# A nanobody interface with a PRC-barrel domain-containing protein

## The starting design and its pose

The starting design was a 120-residue nanobody (VHH), modelled against strands and adjoining loops of a PRC-barrel domain-containing protein from Bacillaceae. All structures and binding effects described here were computed rather than measured.

Target sequence: MMISELQMKEIISVETGQRLGHLSDLEVDVERGRILALIVSAKGKMMGLFGKEEEIVIPWETIVTIGEDVILVKNVTKPVVYPEQKVE

Starting binder sequence: EVQLVESGGGLVQPGGSLTLSCAASGFTSDIIMMAWYRQAPGKKRELVAGVFTGKPPEYMDSVKGRFTISRDNAKNSVYLQMNSLRAEDTAVYYCAALTDRRLSPDAFYWGQGTLVTVSS

Structure prediction before any mutation:
């Protein structure tokens, strides 16, 4: 399966049935040749107009199934938000 | 057209049993998931048990060993056998289905819900 095929699939939360969006990036372990996580940017690109970009990090082990048009995931936590404010 | 119809809810005493049923009709694509969710008053809807094509059933931790989900692929039906019921299991139970193709603007198809009340 090609990465471009994964990018076309809608990622859906098992817990809520809500659409999380589409794959925007992968976190990979290049030493072991493994995908660690799927990265999903917030749906609706205009949401990034005002500051913080929100990403949903979906660890590989939380994928329940990969269908033709969908990727079903569980245990999705609050998105990782990088503070755009003062950095200590 | 596309419908999920739940049945089997009711009032039961602690330690009792119920079987919930969900019949799917009107689907033109393969159903890759059928699952039961529940929502108690003031709480978010949560996955109770799910059947996923090509995978073993999954259960929330608090129902493992007490609930059993099963699927009749020929009838596109899913069942939830609930044993050793507790007051904490009181909720509206919803059937949900997901197809492997997008035929609806919503991701899941949902049933109307069936109330389960566990009370002495």
């Amino acid at each position: 399966m090609m990465i471009s095929e994964l990018q076309m699939k809608e990622i859906i939360s098992v817990e809520t049935g809500q659409r999380l969006g589409h794959l925007s990036d992968l976190e990979v372990d290049v030493e072991r040749g493994r995908i660690l996580a799927l990265i999903v940017s917030a749906k609706g690109k205009m949401m990034g107009l005002f500051g913080k970009e929100e990403e949903i990090v979906i660890p590989w082990e939380t994928i329940v199934t990969i269908g033709e048009d969908v990727i079903l995931v569980k245990n999705v936590t609050k998105p990782v938000v990088y503070p755009e404010q003062k950095v200590e | 057209e596309v419908q999920l119809v739940e049945s089997g809810g009711g009032l039961v005493q602690p330690g009792g049993s119920l079987t919930l049923s969900c019949a799917a009709s009107g689907f033109t694509s393969d159903i890759i998931m059928m699952a039961w969710y529940r929502q108690a008053p003031g709480k978010k809807r949560e996955l109770v048990a799910g059947v996923f094509t090509g995978k073993p059933p999954e259960y929330m931790d608090s129902v493992k060993g007490r609930f059993t989900i099963s699927r009749d692929n020929a009838k596109n039906s899913v069942y939830l056998q609930m044993n050793s019921l507790r007051a904490e299991d009181t909720a509206v139970y919803y059937c949900a289905a997901l197809t492997d193709r997008r035929l609806s603007p919503d991701a899941f198809y949902w049933g109307q819900g069936t109330l389960v009340t566990v009370s002495s």

Residues are numbered sequentially along each chain, without an antibody numbering scheme.

The binder covered a hydrophobic patch formed by target I12, V14, V64 and L72. Its M33 (CDR1), F52 (CDR2), L98 and F108 (both CDR3) converged on target L72, while framework residues Y37 and L47 met target V14. Polar contacts surrounded this patch. Binder Y37 and K55 formed hydrogen bonds to the backbone of target V14 and V64, respectively, binder E58 made a salt bridge with target K74, and the CDR3 backbone from S104 to D106 bonded to target R19.

Each step introduced mutations into the best binder so far, called the template, and was compared with it.

## The hydrophobic patch and the CDR2 edge

Following L98->N and D106->M in step 1, the binder was predicted to bind more weakly. L98 had rested against target I12 and L72, and D106 had bonded through its backbone to target R19. The variant could not be placed reliably. A polar amide probably suited the two aliphatic partners poorly, although the mutations were not tested separately.

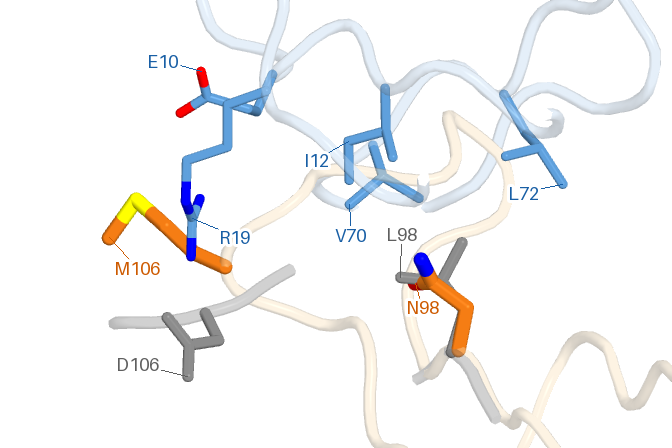
L98->N and D106->M laid onto the template's pose near target I12, R19 and L72, with old side chains in gray, new ones in orange and target residues in blue. Only one of the repeated predictions is pictured each time, with dashes for its possible hydrogen bonds; the text goes by what most predictions agree on, which may be fewer bonds.

Step 2 assessed the M33->W, K55->W and R102->N variant, whose computed binding was on par with that of the template. W33 reached target V14 as well as L72, but binder F108 lost L72. W55 only grazed target V64, giving up the lysine's hydrogen bond and packing, while position 102 stayed peripheral. Gains and losses may have cancelled, and the starting design remained the template.

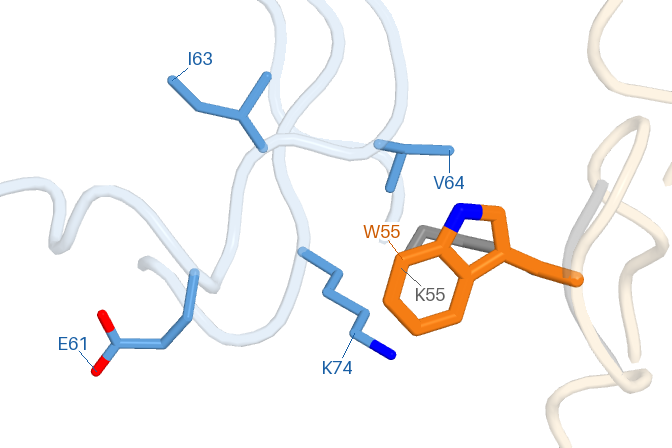
K55->W near target I63, V64 and K74, with the old binder laid onto the new pose.

In step 3, K55->R and T99->L likely favored complex formation. R55 kept the hydrogen bond to the backbone of target V64 but no longer lay against T65, and L99, like the threonine, only brushed target V70. Target V14 gained packing from binder F52 and lost it from Y37 and L47. These exchanges did not clearly explain the improvement. Both mutations were carried forward.

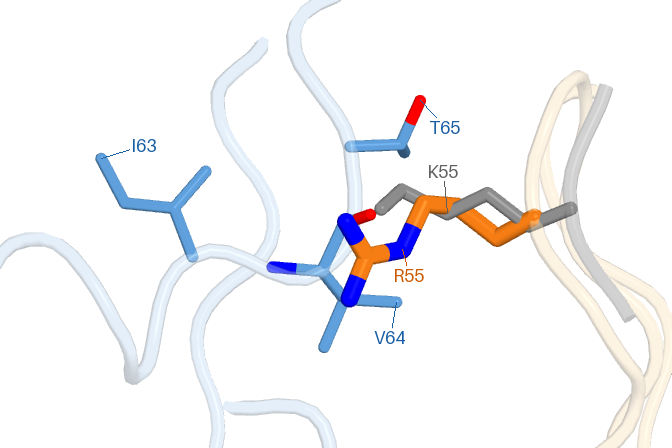
K55->R beside target I63, V64 and T65.

## CDR3, CDR1 and the acidic loop

The combination of D100->K, R102->Y and F108->A in step 4 was a large predicted loss for binding. In the updated template, D100 bonded to the backbone of target E68, D69 and V70, R102 formed a salt bridge with target D69, and F108 covered target I12, V14 and G17. No dependable pose emerged. Lysine might seem suited to an acidic loop, but it cannot accept hydrogen bonds from backbone amides as aspartate can. Removing the arginine's charge and the phenyl ring may also have contributed.

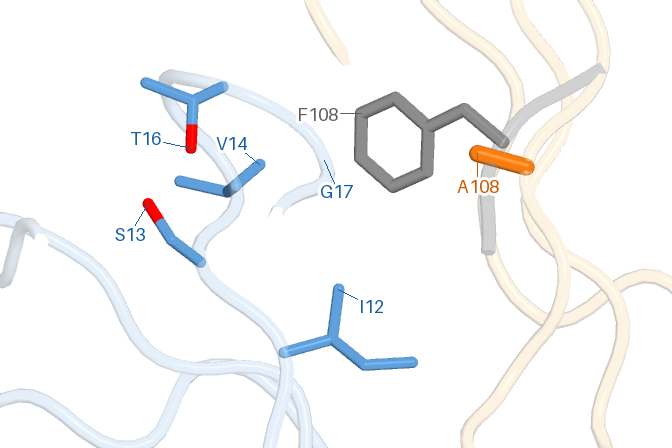
F108->A laid onto the template's pose near target I12, V14 and G17.

It seemed from the modelling in step 5 that M33->K and R101->N, when placed in the template, were highly unfavorable to binding. M33 had leaned on target L72, whereas R101 had scarcely reached target D69 and V70. The variant's placement was uncertain. A charge on the hydrophobic patch was one plausible cause, and loss of the arginine another.

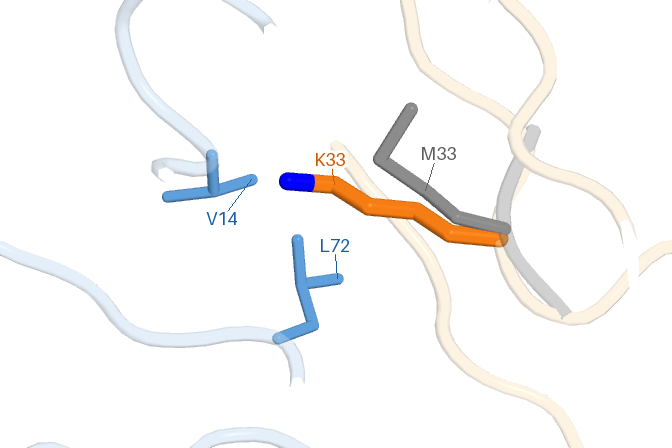
M33->K laid onto the template's pose beside target V14 and L72.

Following D100->A, R102->Y and F108->I in step 6, the binder was expected to bind far more weakly. Alanine lacked the carboxylate that had engaged the backbone of target E68 to V70, and tyrosine could not form a salt bridge with target D69. Keeping position 108 hydrophobic was not enough, in this company, to preserve a credible pose.

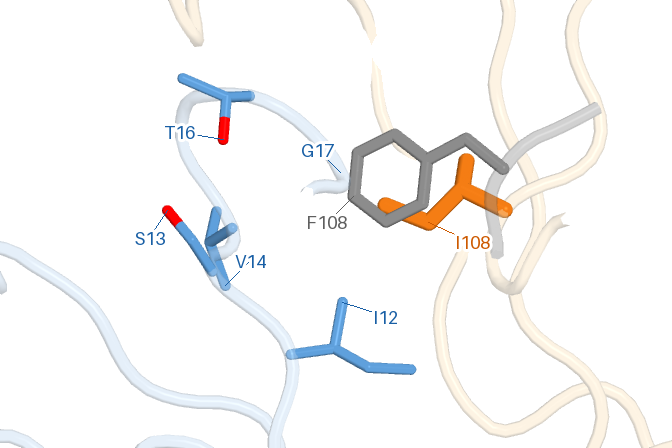
F108->I near target I12, V14 and G17.

Step 7 examined the M33->Y and L99->W variant, and its predicted binding was much weaker than the template's. Both mutations put bulky aromatic rings where flexible or smaller side chains had been, one on target L72 and the other at the fringe of target V70. With no trustworthy pose, the cause remained unclear. Size at position 33 was not a sufficient explanation, since the variant in step 2 had accommodated tryptophan there.

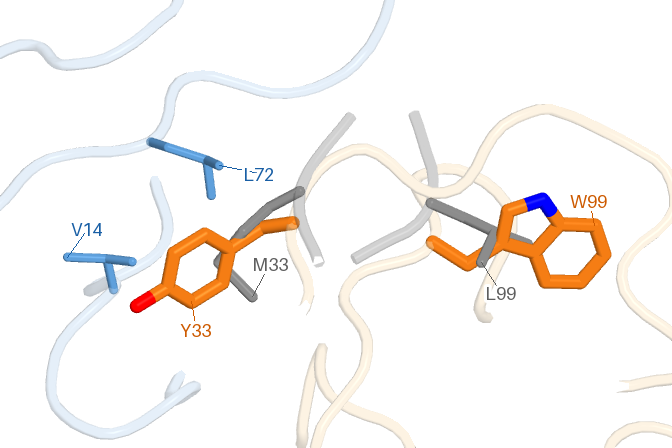
M33->Y and L99->W with target V14 and L72.

## Around the target's strands

In step 8, L98->I, L99->V and P105->G likely disfavored complex formation. I98 retained target L72 but not I12, while positions 99 and 105 remained marginal. Binder S104 lost its bond to target R19, A107 left target I12, and M33 moved from target L72 to V14. New backbone bonds from binder R101 and R102 to target D69 apparently did not compensate. Replacing proline with glycine may have loosened CDR3, although this was not isolated.

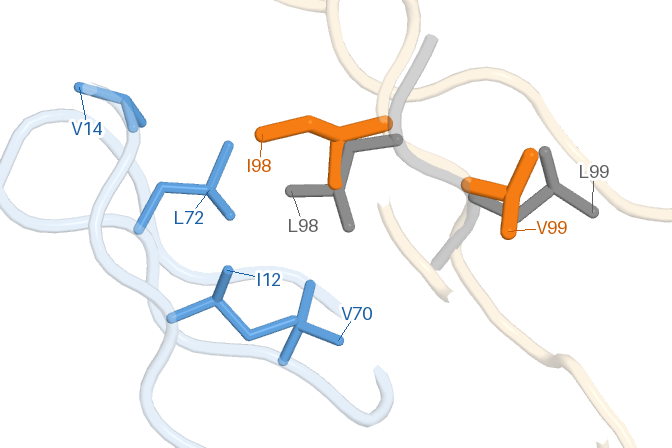
L98->I and L99->V near target I12, V14, V70 and L72.

L98->D, alone in step 9, was a large loss for modelled binding. The leucine had spanned target I12 and L72, and the aspartate variant found no convincing position on the target. The probable reason was the cost of stripping water from a carboxylate against nonpolar side chains, a reading consistent with the asparagine variant in step 1.

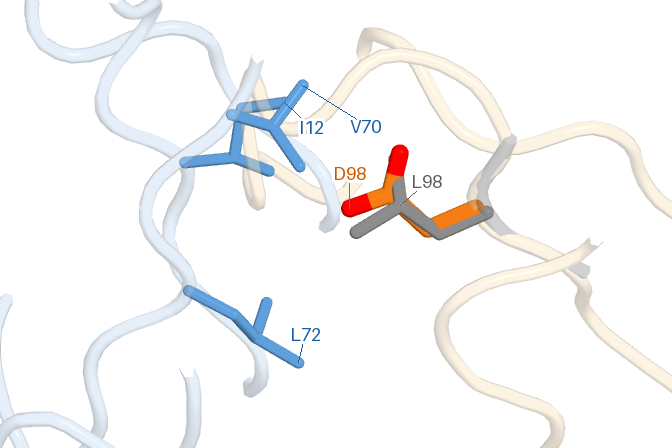
L98->D laid onto the template's pose among target I12, V70 and L72.

In step 10, R101->Y appeared in the prediction to be strongly unfavorable to binding. The arginine had made only glancing contact with target D69 and V70, yet its replacement left the complex poorly defined. Direct contacts did not explain this. Longer-range attraction to the acidic loop, or an influence on the shape of CDR3, may have been involved.

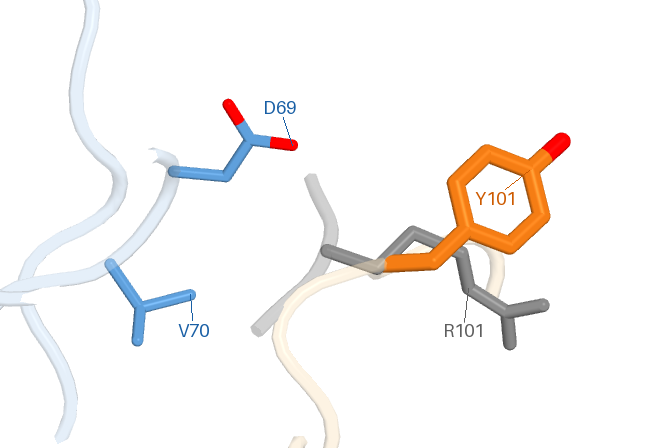
R101->Y laid onto the template's pose near target D69 and V70.

Following I32->V and R55->Y in step 11, computed binding was much weaker. I32 had rested on target V70, and R55 had bonded to the backbone of target V64. No reliable pose was obtained. Valine offered less reach, and tyrosine may have been unable to reproduce the arginine's bond, but neither could be blamed individually.

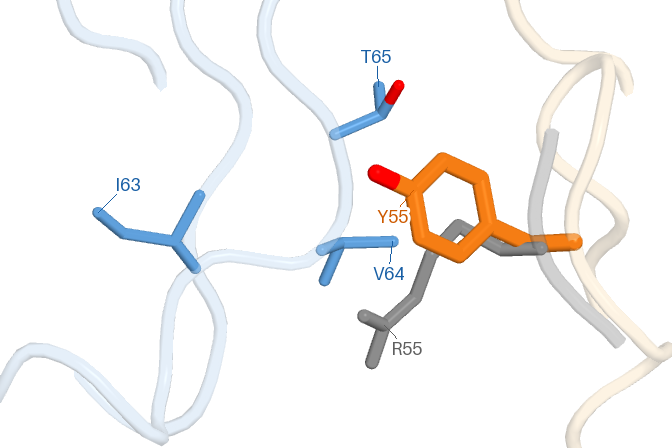
R55->Y laid onto the template's pose beside target I63, V64 and T65.

Step 12 assessed the L98->I variant, whose predicted binding was stronger than that of the template. Isoleucine kept both of the leucine's partners, target I12 and L72. Around it, binder I32 gained target L72, R55 gained target T65, and M33 shifted from target L72 to V14, which binder F52 and F108 released. The β-branched side chain may have allowed a better overall fit. L98->I was carried forward, and its effect here suggested that the setback in step 8 had depended on the accompanying mutations.

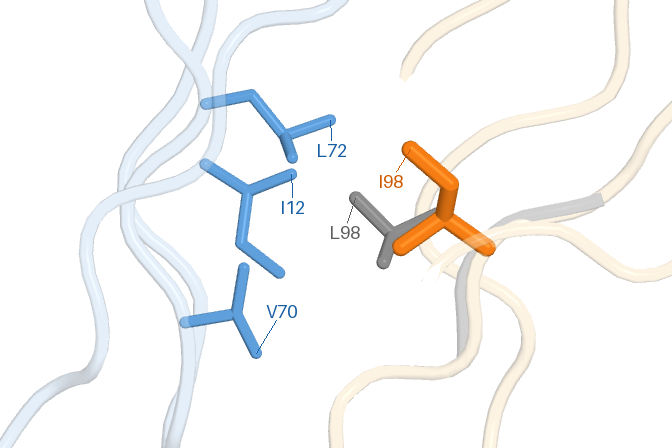
L98->I among target I12, V70 and L72.

In step 13, T53->H and D100->V likely disfavored complex formation to a large degree. T53 had made a backbone hydrogen bond to target T65, and D100 had held the backbone of target E68, D69 and V70. The variant's binding mode was unresolved. Valine could not replace the aspartate's side-chain bonds, in line with steps 4 and 6, though the histidine may have added its own cost.

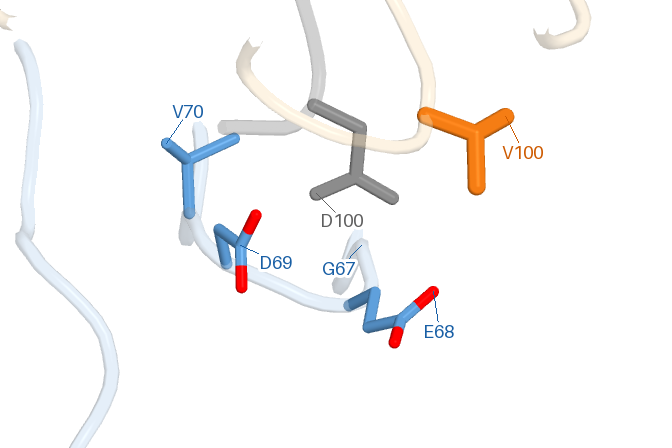
D100->V beside target G67, E68, D69 and V70.

Together, I32->L, S104->N and D106->L in step 14 were a heavy predicted loss for binding. I32 had by then lain against target T65, V70 and L72. S104 had bonded through its backbone to target R19, which D106 hardly reached. The new complex was too uncertain to interpret, leaving altered branching at position 32 and a disturbed CDR3 conformation as possible causes.

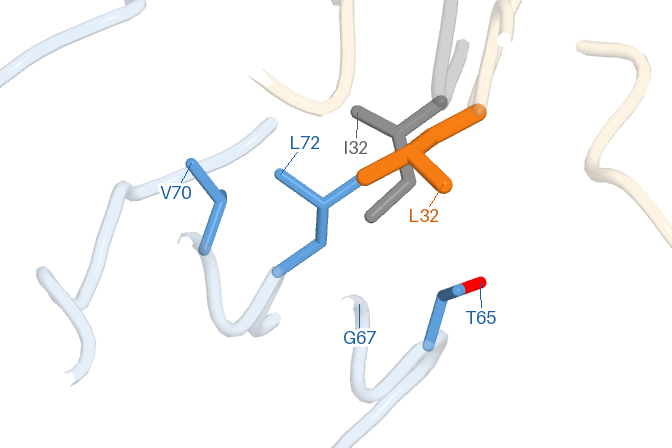
I32->L near target T65, V70 and L72.

It seemed in step 15 that I32->D, D100->K and P105->W were very unfavorable to modelled binding. They placed a charge where isoleucine had met target T65, V70 and L72, removed the carboxylate that held the acidic loop, and replaced a rigid proline near target R19 with a large ring. Any of these could have accounted for the absence of a well-defined pose.

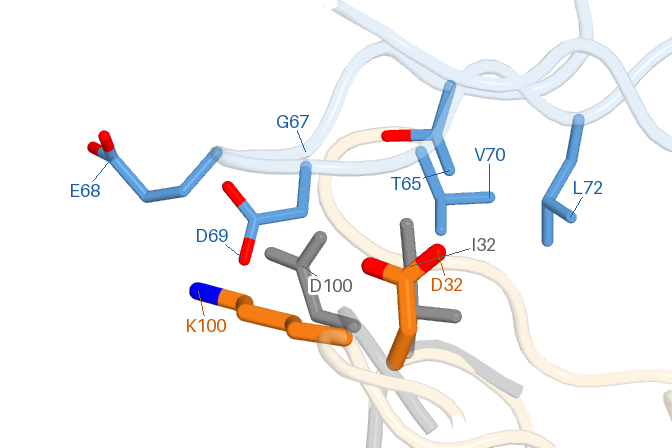
D100->K and I32->D laid onto the template's pose near target T65, E68, D69, V70 and L72.

## The R19 flank and the neighboring patch

Following R102->H, S104->Y and A107->E in step 16, the binder was predicted to bind far more weakly. H102 still touched target D69 but lost the arginine's packing and hydrogen bond at target M8. Y104 lacked the backbone bond to target R19, and E107 lay against R19 instead of target I12 and G17, without forming a salt bridge. Binder F108 also left target T16. The damage thus appeared to be spread along CDR3.

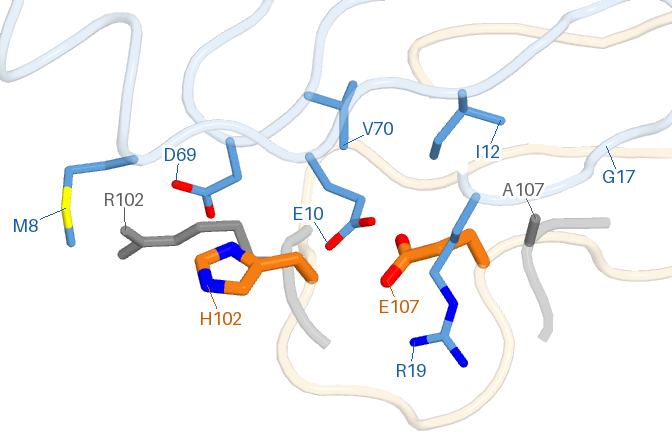
R102->H and A107->E with target M8, I12, G17, R19 and D69.

Step 17 tested the F52->Q, I98->V and P105->Y variant, and its computed binding fell far below the template's. F52 had covered target V64 and L72, I98 had bridged target I12 and L72, and P105 had only skimmed target R19. The variant could not be positioned with confidence. Reduced hydrophobic coverage was a reasonable explanation, although loss of the proline may also have mattered.

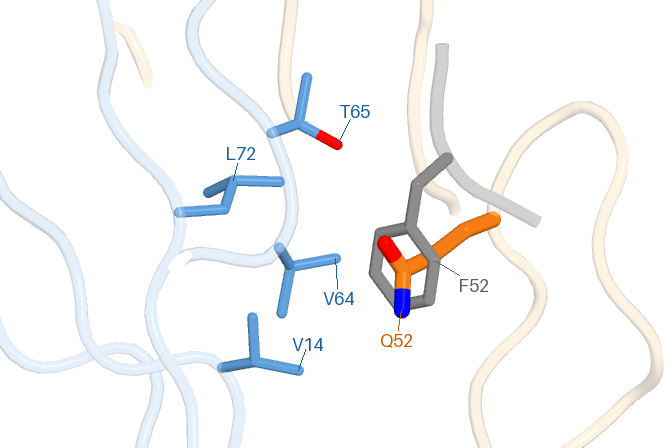
F52->Q near target V14, V64, T65 and L72.

In step 18, L103->Y, D106->E and F108->L likely favored complex formation. Y103 preserved the backbone hydrogen bond to target E10 and added both packing and a hydrogen bond with target H22. E106 stayed at the margin of target R19, L108 retained target G17 but not T16, and binder A107 moved from target I12 to R19. A tyrosine ring and hydroxyl are well suited to a histidine partner, but the gain could be assigned only to the three mutations together. All were retained.

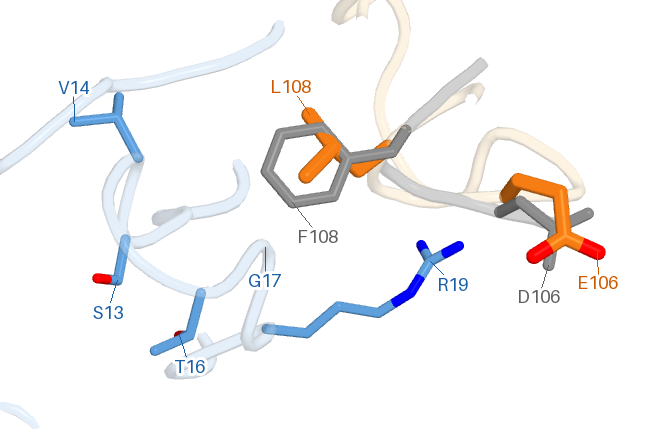
F108->L and D106->E near target V14, T16, G17 and R19.

## The interface as a whole

The step 18 variant ranked highest in the series, with predicted binding far better than that of the starting design. It carried K55->R, L98->I, T99->L, L103->Y, D106->E and F108->L, and its interface was modelled with moderate confidence.

Final binder sequence: EVQLVESGGGLVQPGGSLTLSCAASGFTSDIIMMAWYRQAPGKKRELVAGVFTGRPPEYMDSVKGRFTISRDNAKNSVYLQMNSLRAEDTAVYYCAAILDRRYSPEALYWGQGTLVTVSS

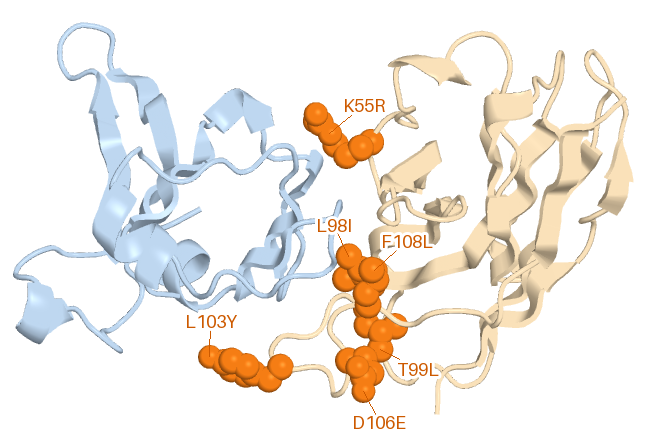
The final complex, with the target in pale blue, the binder in pale orange and side chains that differ from the start as orange spheres.

The predictions favored a nonpolar center over target I12, V14, V64, V70 and L72, supplied by binder I32, M33, F52 and I98. Evidence was clearest at position 98, where single mutations ranked isoleucine above leucine and aspartate far below it.

Around that center, they favored side chains able to bond to the target's backbone: binder Y37 at V14, R55 at V64, D100 at E68 to V70, and R102 at M8. Binder E58 and R102 supplied charges complementary to target K74 and D69, and Y103 offered a polar aromatic group to target H22. The binder's own backbone at T53, Y103 and S104 engaged target T65, E10 and R19, respectively.

The predictions argued against a negative charge at binder position 98 and against replacing R101 with tyrosine, despite its sparse contacts. On the less direct evidence of combined mutations, they also favored keeping D100 and P105, and avoiding charged or strongly polar side chains at binder positions 32, 33, 52 and 107.